# Tuning a nanobody against ferrous iron transport protein A

The target was ferrous iron transport protein A, a small bacterial protein involved in iron uptake. The binder was a 126-residue nanobody, and in its starting form it had no reliably predicted position on the target. Every structure here, and every gain, loss or tie, was a computational estimate rather than a measurement.

Target sequence: MVLQEKILLKDTVDDLKVKLVKVDAGQMLKARLAAMGLLPGVEFRVINNNHPGPLVIDLKGARIALGRGMAGKIFVKTSDHLKI

Starting nanobody: EVQLQASGGGLVQAGGSLRLSCAASGRTSGLLAMAWFRQAPGKEREFVTAIFWGSGDSSYTDSVKGRFTISRDNAKNTVYLEMNSLKPEDTAVYYCATGPNVSSETIGNRGAYDYWGQGTQVTVSS

The predicted pose of the binder on its target:
């Protein structure tokens, strides 16, 4: 049985494909993320999260740098990791 | 396949310290967290601590909080467990575990982890 997984964006690793589940933040931050296309249901790939500094994602070909505080307020699901 | 090598166990007197290491090798891409579990004779494996590879955020079971510290070195695919103020009840085989499907809600659940090391014995004498 595979458990459904919701993880903070800050906890993800490089090359992981994810779908945005929710943003747990105030209206101003939600609006800023929405303006960049980061809305519930959107899919994107984590480019770089293994080093100090901002988390970088690939959203529909655009590279977006997110601060780690911001990444700690974004919940995602990982893409299918098929298990036996 | 992922292989995990745990090391650093040994015999120590109560109040003493040990540092465990767990190195991951093989297909390590996509692993989200590394955890330490322990198993005393006659008991089930129990969660001790874990760390997320990405954020470095960590979680601890209550009985080790303030005494144990987990850390990671992403470049070496290795986590460390610094164990201080050891007590006889800390005696166990310590297992490291990792996987691609661990979340903050499942980080303490043994079933969330796909790959396991062979363990290292920690014995704390009174």
């Amino acid at each position: 049985m595979v458990l459904q997984e919701k993880i903070l964006l800050k906890d993800t690793v490089d090359d992981l494909k994810v779908k945005l589940v929710k943003v747990d933040a105030g209206q101003m931050l939600k609006a800023r993320l929405a303006a960049m296309g980061l809305l519930p249901g959107v899919e994107f790939r984590v480019i770089n999260n293994n080093h100090p500094g901002p988390l970088v994602i690939d959203l529909k070909g655009a590279r977006i740098a997110l601060g780690r505080g911001m990444a700690g307020k974004i919940f995602v699901k990982t893409s299918d990791h098929l298990k036996i | 396949e992922v292989q995990l090598q745990a090391s650093g166990g040994g015999l120590v007197q109560a109040g003493g310290s040990l540092r465990l290491s767990c190195a991951a090798s093989g297909r390590t891409s996509g692993l989200l967290a590394m955890a330490w579990f322990r198993q005393a004779p006659g008991k089930e494996r129990e969660f001790v601590t874990a760390i997320f590879w990405g954020s470095g955020d960590s979680s601890y079971t209550d009985s080790v909080k303030g005494r144990f510290t987990i850390s990671r070195d992403n470049a070496k695919n290795t986590v460390y467990l610094e164990m201080n103020s050891l007590k006889p009840e800390d005696t166990a085989v310590y297992y490291c575990a990792t996987g691609p499907n661990v979340s903050s809600e499942t980080i303490g659940n043994r079933g969330a982890y796909d790959y396991w090391g062979q363990g290292t014995q920690v014995t704390v004498s009174s």

Each trial modified the best design so far, called the template. Residues are numbered sequentially along each chain, not by an antibody scheme, and CDR1, CDR2 and CDR3 are the nanobody's binding loops.

## Trial 1: Position 101

Aspartate went in place of Asn101 in CDR3, which had no dependable contacts in the unplaced template. The takeaway was that predicted binding held steady.

Aspartate keeps roughly the shape of asparagine while adding a negative charge. The binder still lacked a clear position, and the template was unchanged.

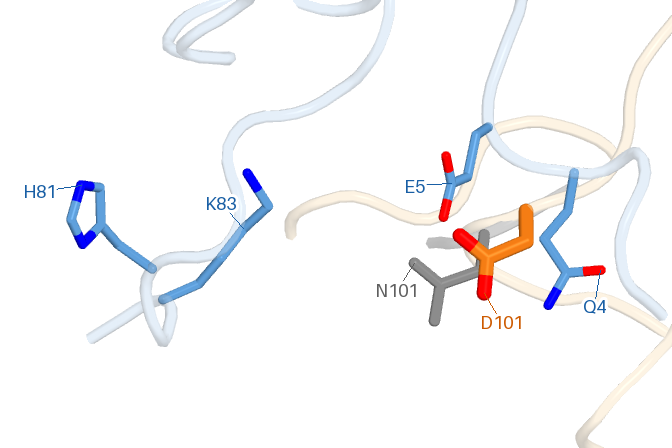
Aspartate in place of Asn101 near target Gln4, Glu5, His81 and Lys83, with the old side chain gray, the new one orange and target residues blue. Each close-up shows one of several predicted models, with close polar atoms joined by dashes; only those that persist from model to model count as bonds in the text.

## Trial 2: Positions 52, 105 and 114

Leucine went in place of Phe52 in CDR2, while CDR3 took arginine in place of Glu105 and asparagine in place of Asp114. None of the old residues had a known partner. With these substitutions, the binder was predicted to grip the target worse.

The variant was more positive and had lost an aromatic ring, but without a settled interface no single change could be blamed. All were dropped.

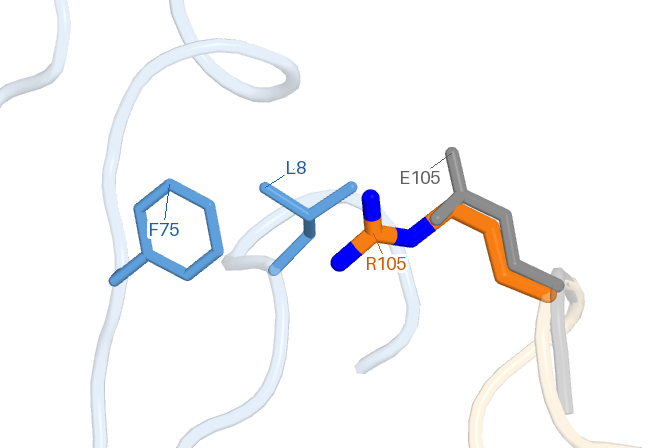
Arginine in place of Glu105 near target Leu8 and Phe75, with the old binder overlaid on the new pose.

## Trial 3: Position 101

Tyrosine went in place of Asn101, still without defined contacts. With this substitution assumed, the modelled complex was less stable.

The binder's position stayed uncertain. Since the similarly sized aspartate had been tolerated, the ring's bulk may have been the problem. Asn101 stayed.

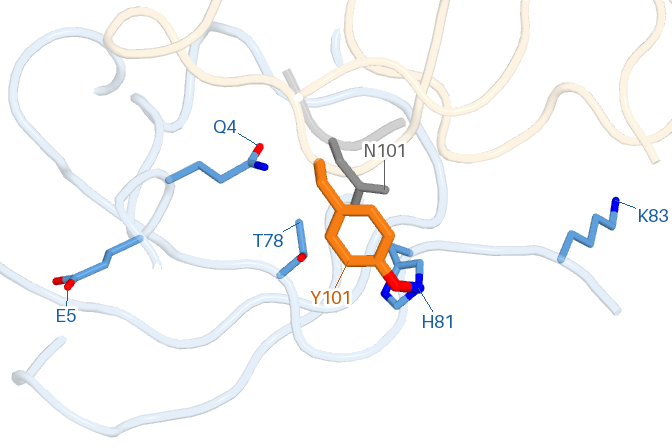
Tyrosine in place of Asn101 near target Gln4, Glu5, Thr78, His81 and Lys83.

## Trial 4: Positions 52, 103 and 114

Asparagine went in place of both Phe52 and Ser103, and tyrosine in place of Asp114. None had established contacts. Carrying these substitutions, the predicted complex appeared less stable than the template's.

No trustworthy interface emerged to explain the loss, and the variant was set aside.

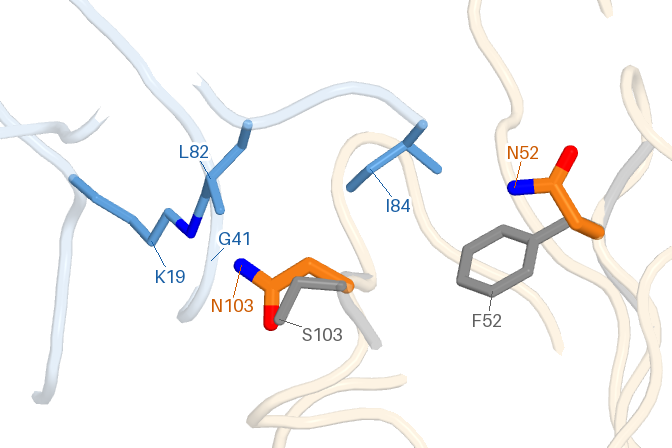
Asparagine in place of Ser103 and Phe52, with target Lys19, Gly41, Leu82 and Ile84 and the old binder overlaid on the new pose.

## Trial 5: Position 32

Threonine went in place of Leu32, a CDR1 residue with no assigned partner. After this substitution, the binder showed a predicted loss in affinity.

Threonine is shorter and more polar, so useful hydrophobic surface may have been removed, though the binder's placement was too uncertain to tell. Leu32 was kept.

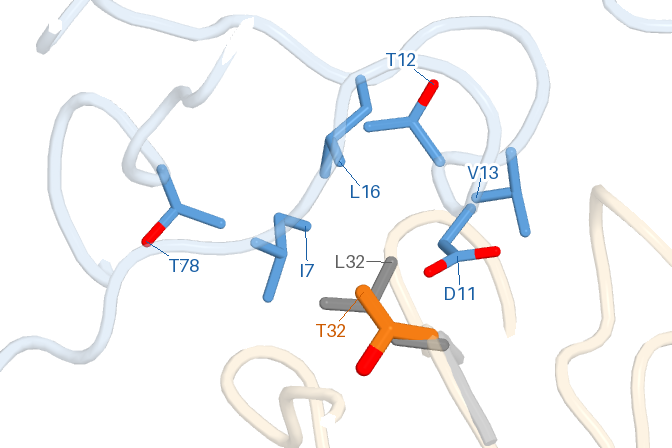
Threonine in place of Leu32 near target Ile7, Asp11, Thr12, Val13, Leu16 and Thr78.

## Trial 6: Position 104

Arginine went in place of Ser104 in CDR3, another residue without dependable contacts. The model suggested that this left affinity far higher than before.

The nanobody now settled near the start of the target chain. Arg104 lay against target Leu8 and formed a salt bridge with Asp11, despite the like charge of nearby Lys10. Arginine probably suited the spot because its long stem can cover a hydrophobic side chain while its charged tip reaches an acid, a combination serine cannot offer. This variant became the template.

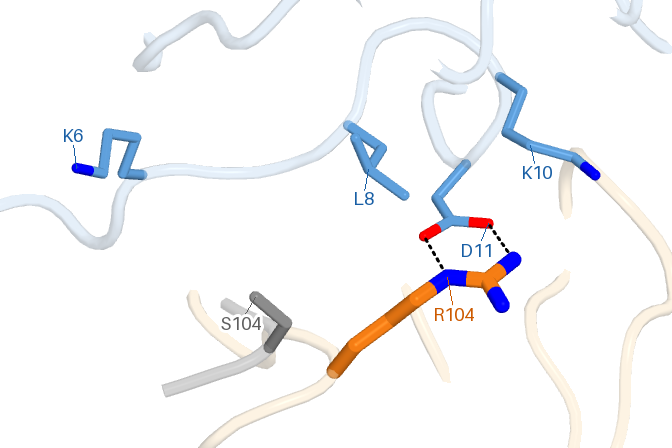
Arginine in place of Ser104 near target Lys6, Leu8, Lys10 and Asp11.

## Trial 7: Positions 32, 57 and 100

Methionine went in place of Leu32, tryptophan in place of Asp57 in CDR2, and glutamate in place of Pro100 in CDR3. Leu32 had rested on target Ile7 and Val13. Asp57 had formed a salt bridge with target Lys10, close to the like-charged Asp11, and Pro100 had no steady partner. The takeaway this time was that predicted binding deteriorated sharply.

The nanobody moved to a different pose. Met32 met target Asp15, Leu16, Lys17 and Arg45, Trp57 only grazed Asp15, and the backbone of Glu100 hydrogen-bonded to Lys17. These contacts apparently could not replace the old packing and salt bridge, although the individual effects were inseparable. Nothing was carried forward.

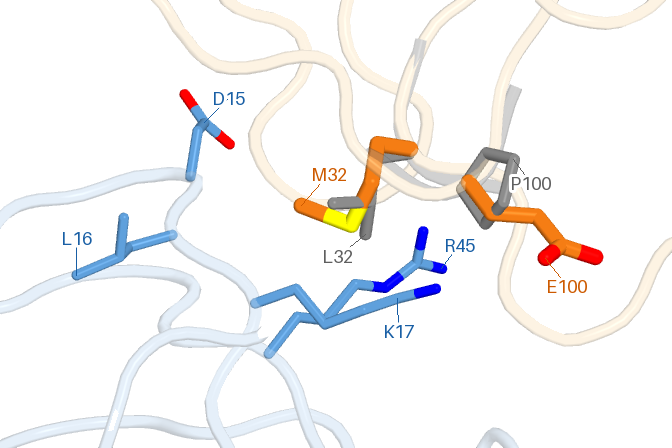
Methionine in place of Leu32 and glutamate in place of Pro100 near target Asp15, Leu16, Lys17 and Arg45, with the old binder overlaid on the new pose.

## Trial 8: Positions 52, 54 and 55

CDR2 took asparagine in place of Phe52, leucine in place of Gly54 and asparagine in place of Ser55. Phe52 had leaned on target Asp11, and Gly54 had skimmed Lys10 through Val13, Asn49 and Arg68. Ser55 had nestled against Lys10 and Asp11, with a backbone-to-backbone hydrogen bond to the former and a hydrogen bond to the latter. With these substitutions, the binder was expected to grip the target far worse.

It no longer had a clear position. Larger side chains at 54 and 55 may have crowded a close-fitting turn, and losing the Phe52 ring could also have mattered. The template stood.

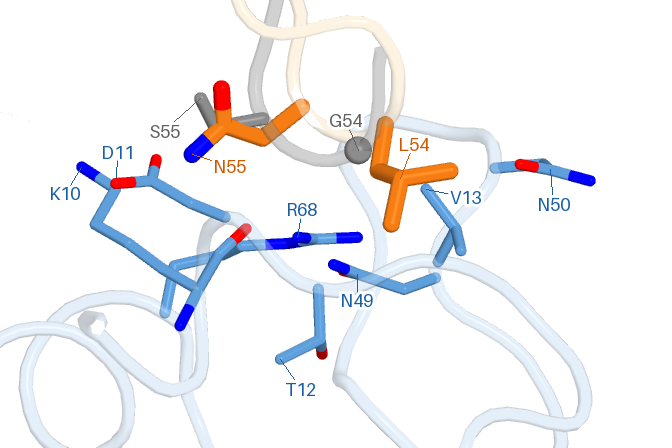
Leucine in place of Gly54 and asparagine in place of Ser55, overlaid on the earlier pose near target Lys10 through Val13, Asn49, Asn50 and Arg68.

## Trial 9: Positions 55, 100 and 101

Aspartate went in place of Ser55, tryptophan in place of Pro100 and histidine in place of Asn101. Ser55 had bonded to target Lys10 and Asp11, Pro100 had no steady contact, and Asn101 had brushed Gln4, Glu5 and Thr78. Once the binder acquired these changes, the modelled complex was much less stable.

The defined pose vanished. Asp55 would put a negative charge beside target Asp11, a plausible source of trouble, but the two new CDR3 rings could not be ruled out. The set was discarded.

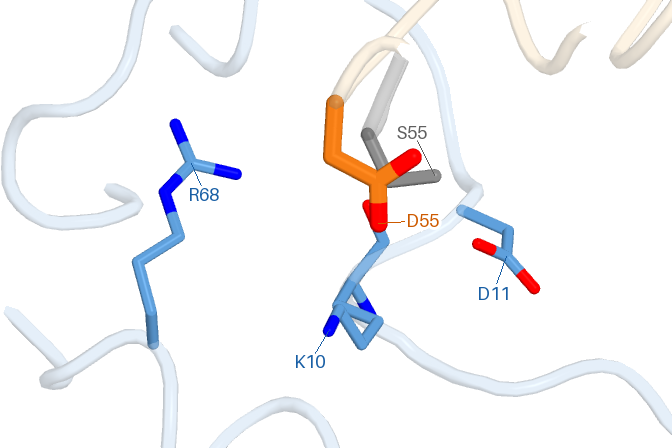
Aspartate in place of Ser55, overlaid on the earlier pose near target Lys10, Asp11 and Arg68.

## Trial 10: Position 31

Methionine went in place of Leu31, a CDR1 residue in glancing contact with target Val13. Carrying it, the predicted complex appeared far less stable than the template's.

Met31 made the same faint contact, so the contacts did not explain the drop. Leu31 remained.

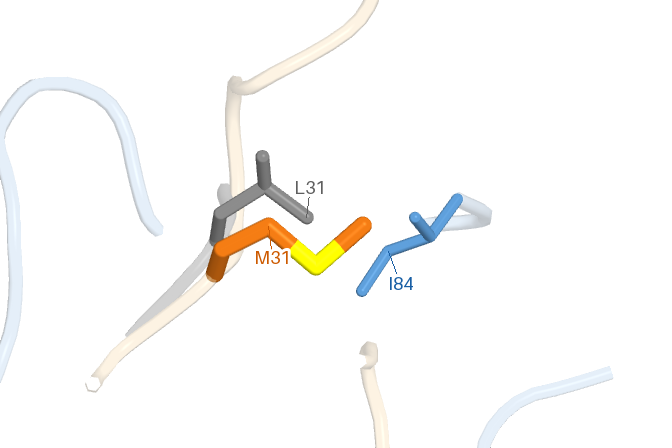
Methionine in place of Leu31, shown with target Ile84.

## Trial 11: Position 102

Isoleucine went in place of Val102 in CDR3, which had just grazed target Ile7. After this substitution, the binder showed a predicted gain in affinity.

Ile102 touched Ile7 just as lightly. Its neighbor Asn101, however, now packed against target Gln4 and hydrogen-bonded to the backbone of Leu3 and Glu5. The slightly larger side chain may have helped indirectly, by seating the loop so that Asn101 could reach the exposed backbone. Ile102 joined Arg104 in the template.

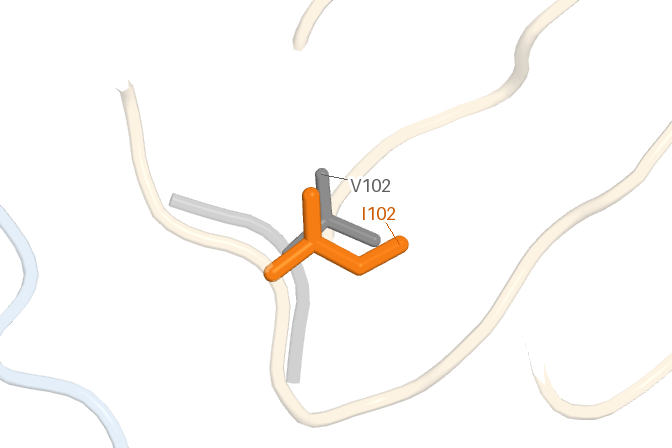
Isoleucine in place of Val102, with no target residue near enough to be drawn.

## Trial 12: Positions 30, 102 and 104

Arginine went in place of Gly30 in CDR1, valine in place of Ile102 and glutamate in place of Arg104. Gly30 had skimmed target Val13 and Leu16, Ile102 had grazed Ile7, and Arg104 had covered Leu8 and paired with Asp11. The model suggested that the combination left affinity far lower than before.

Arg30 formed a salt bridge with target Asp80 and rested on Leu82. Glu104 still covered Leu8 but now paired with Lys10 and sat beside the like-charged Asp11. Val102 still grazed Ile7, while Asn101 lost its recently gained contacts, consistent with a supporting role for isoleucine. New salt bridges were evidently not enough, though the charge reversal alone could not be blamed. The template was retained.

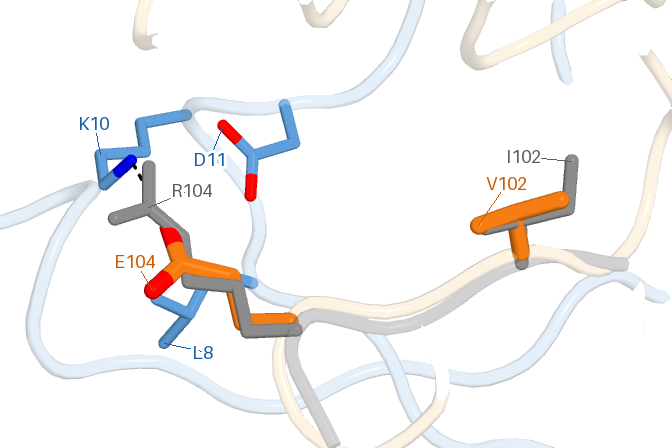
Glutamate in place of Arg104 and valine in place of Ile102, with target Leu8, Lys10 and Asp11.

## Trial 13: Position 31

Methionine again went in place of Leu31, which still brushed target Val13, now in a template containing Ile102. Here the takeaway was that predicted binding held steady.

Met31 kept the same light touch. The contacts did not reveal why a previously costly substitution was now tolerated, though a better-seated CDR3 might have made the complex more forgiving. It was not adopted.

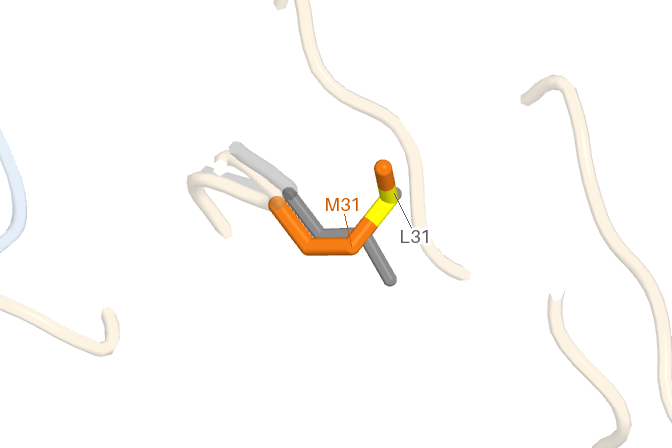
Methionine in place of Leu31, with no target residue within drawing range.

## Trial 14: Position 53

Tyrosine went in place of Trp53, a CDR2 residue that lightly touched target Val13. With tyrosine, the binder was predicted to grip the target about the same.

Tyr53 touched Val13 just as lightly, suggesting that either ring could serve at this edge of the interface. The template kept Trp53.

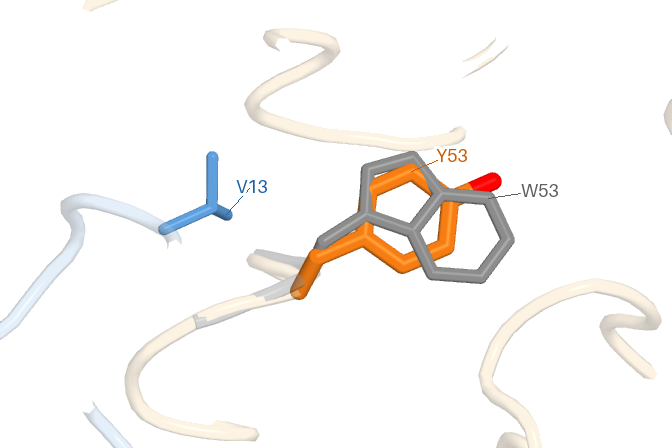
Tyrosine in place of Trp53 near target Val13.

## Trial 15: Position 55

Tryptophan went in place of Ser55, which had fitted against target Lys10 and Asp11 and hydrogen-bonded to both. With this substitution assumed, the modelled complex was far less stable.

The binder lost its defined position, as it had in the combinations containing Asn55 or Asp55. This time position 55 was the only change, suggesting that the snug site needed serine's small size, its hydroxyl, or both. Ser55 stayed.

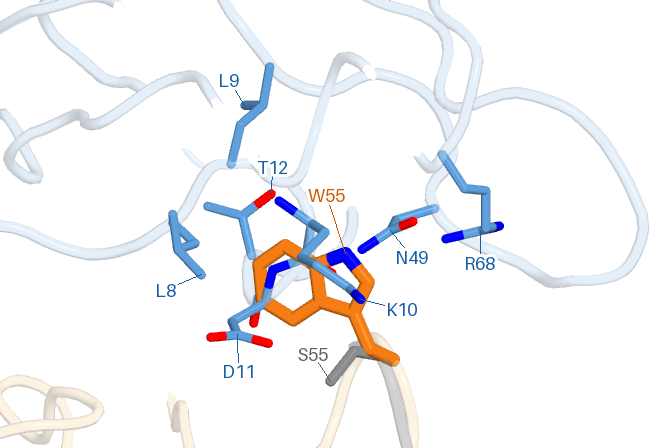
Tryptophan in place of Ser55, overlaid on the earlier pose near target Leu8 through Thr12, Asn49 and Arg68.

## Trial 16: Positions 53, 100 and 108

Tyrosine went in place of Trp53, threonine in place of Pro100, and arginine in place of Gly108 in CDR3. Trp53 had brushed target Val13, Pro100 had brushed Thr78, and Gly108 had no steady partner. Carrying these substitutions, the predicted complex appeared more stable than the template's.

Tyr53 and Thr100 kept those faint contacts, and Arg108 found no steady partner, so direct contacts did not explain the gain. Tyr53 alone had been neutral. Replacing a proline and a glycine may have altered the shape CDR3 preferred, but neither change was tested alone. All three were carried forward.

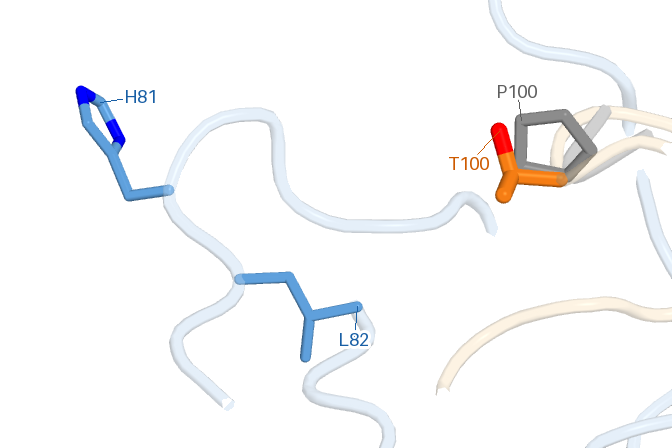
Threonine in place of Pro100 near target His81 and Leu82.

## The resulting design

The best design came from trial 16 and differed from the start by Tyr53, Thr100, Ile102, Arg104 and Arg108. Its predicted binding was far stronger, and its interface was modelled with confidence.

Final nanobody: EVQLQASGGGLVQAGGSLRLSCAASGRTSGLLAMAWFRQAPGKEREFVTAIFYGSGDSSYTDSVKGRFTISRDNAKNTVYLEMNSLKPEDTAVYYCATGTNISRETIRNRGAYDYWGQGTQVTVSS

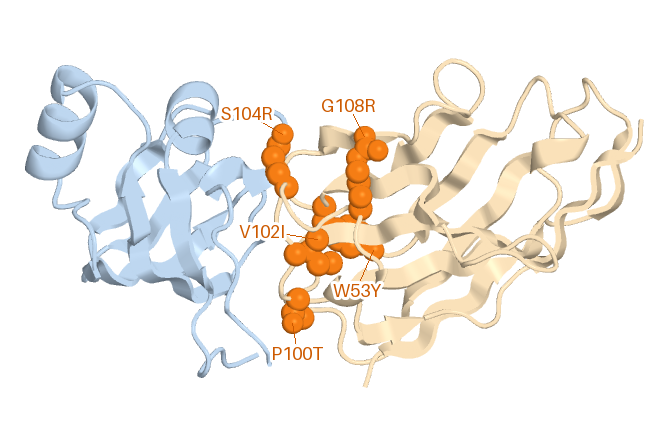
The whole final complex, with the target pale blue, the binder pale orange and the side chains that differ from the start as orange spheres.

## What this target wants

The predictions favored a binder that gripped the target from Leu3 to Val13, especially Lys10 and Asp11 in a helical segment. The clearest preference was for a long, positive side chain at binder position 104, where arginine covered target Leu8 and paired with Asp11. In CDR2, they favored a small serine at 55, which bonded to Lys10 and Asp11 and, through its backbone, to His51. Beside it, the negative Asp57 paired with Lys10 and the Phe52 ring rested on Asp11, though neither was tested alone.

Hydrophobic Leu32 covered target Ile7 and Val13. Along the target's opening loop, the predicted interface used small polar residues: Asn101 bonded to the backbone of Leu3 and Glu5, Ser103 bonded to Glu5, and Thr106 packed against it. Isoleucine was favored over valine at 102, apparently for its effect on Asn101.

The predictions argued against bulk at 55 and, less firmly, against tyrosine at 101 or threonine at 32, both tried before the binder had a settled pose. Combinations that crowded the CDR2 turn, removed Asp57 or reversed the charge at 104 also fared badly, even when they created new contacts elsewhere.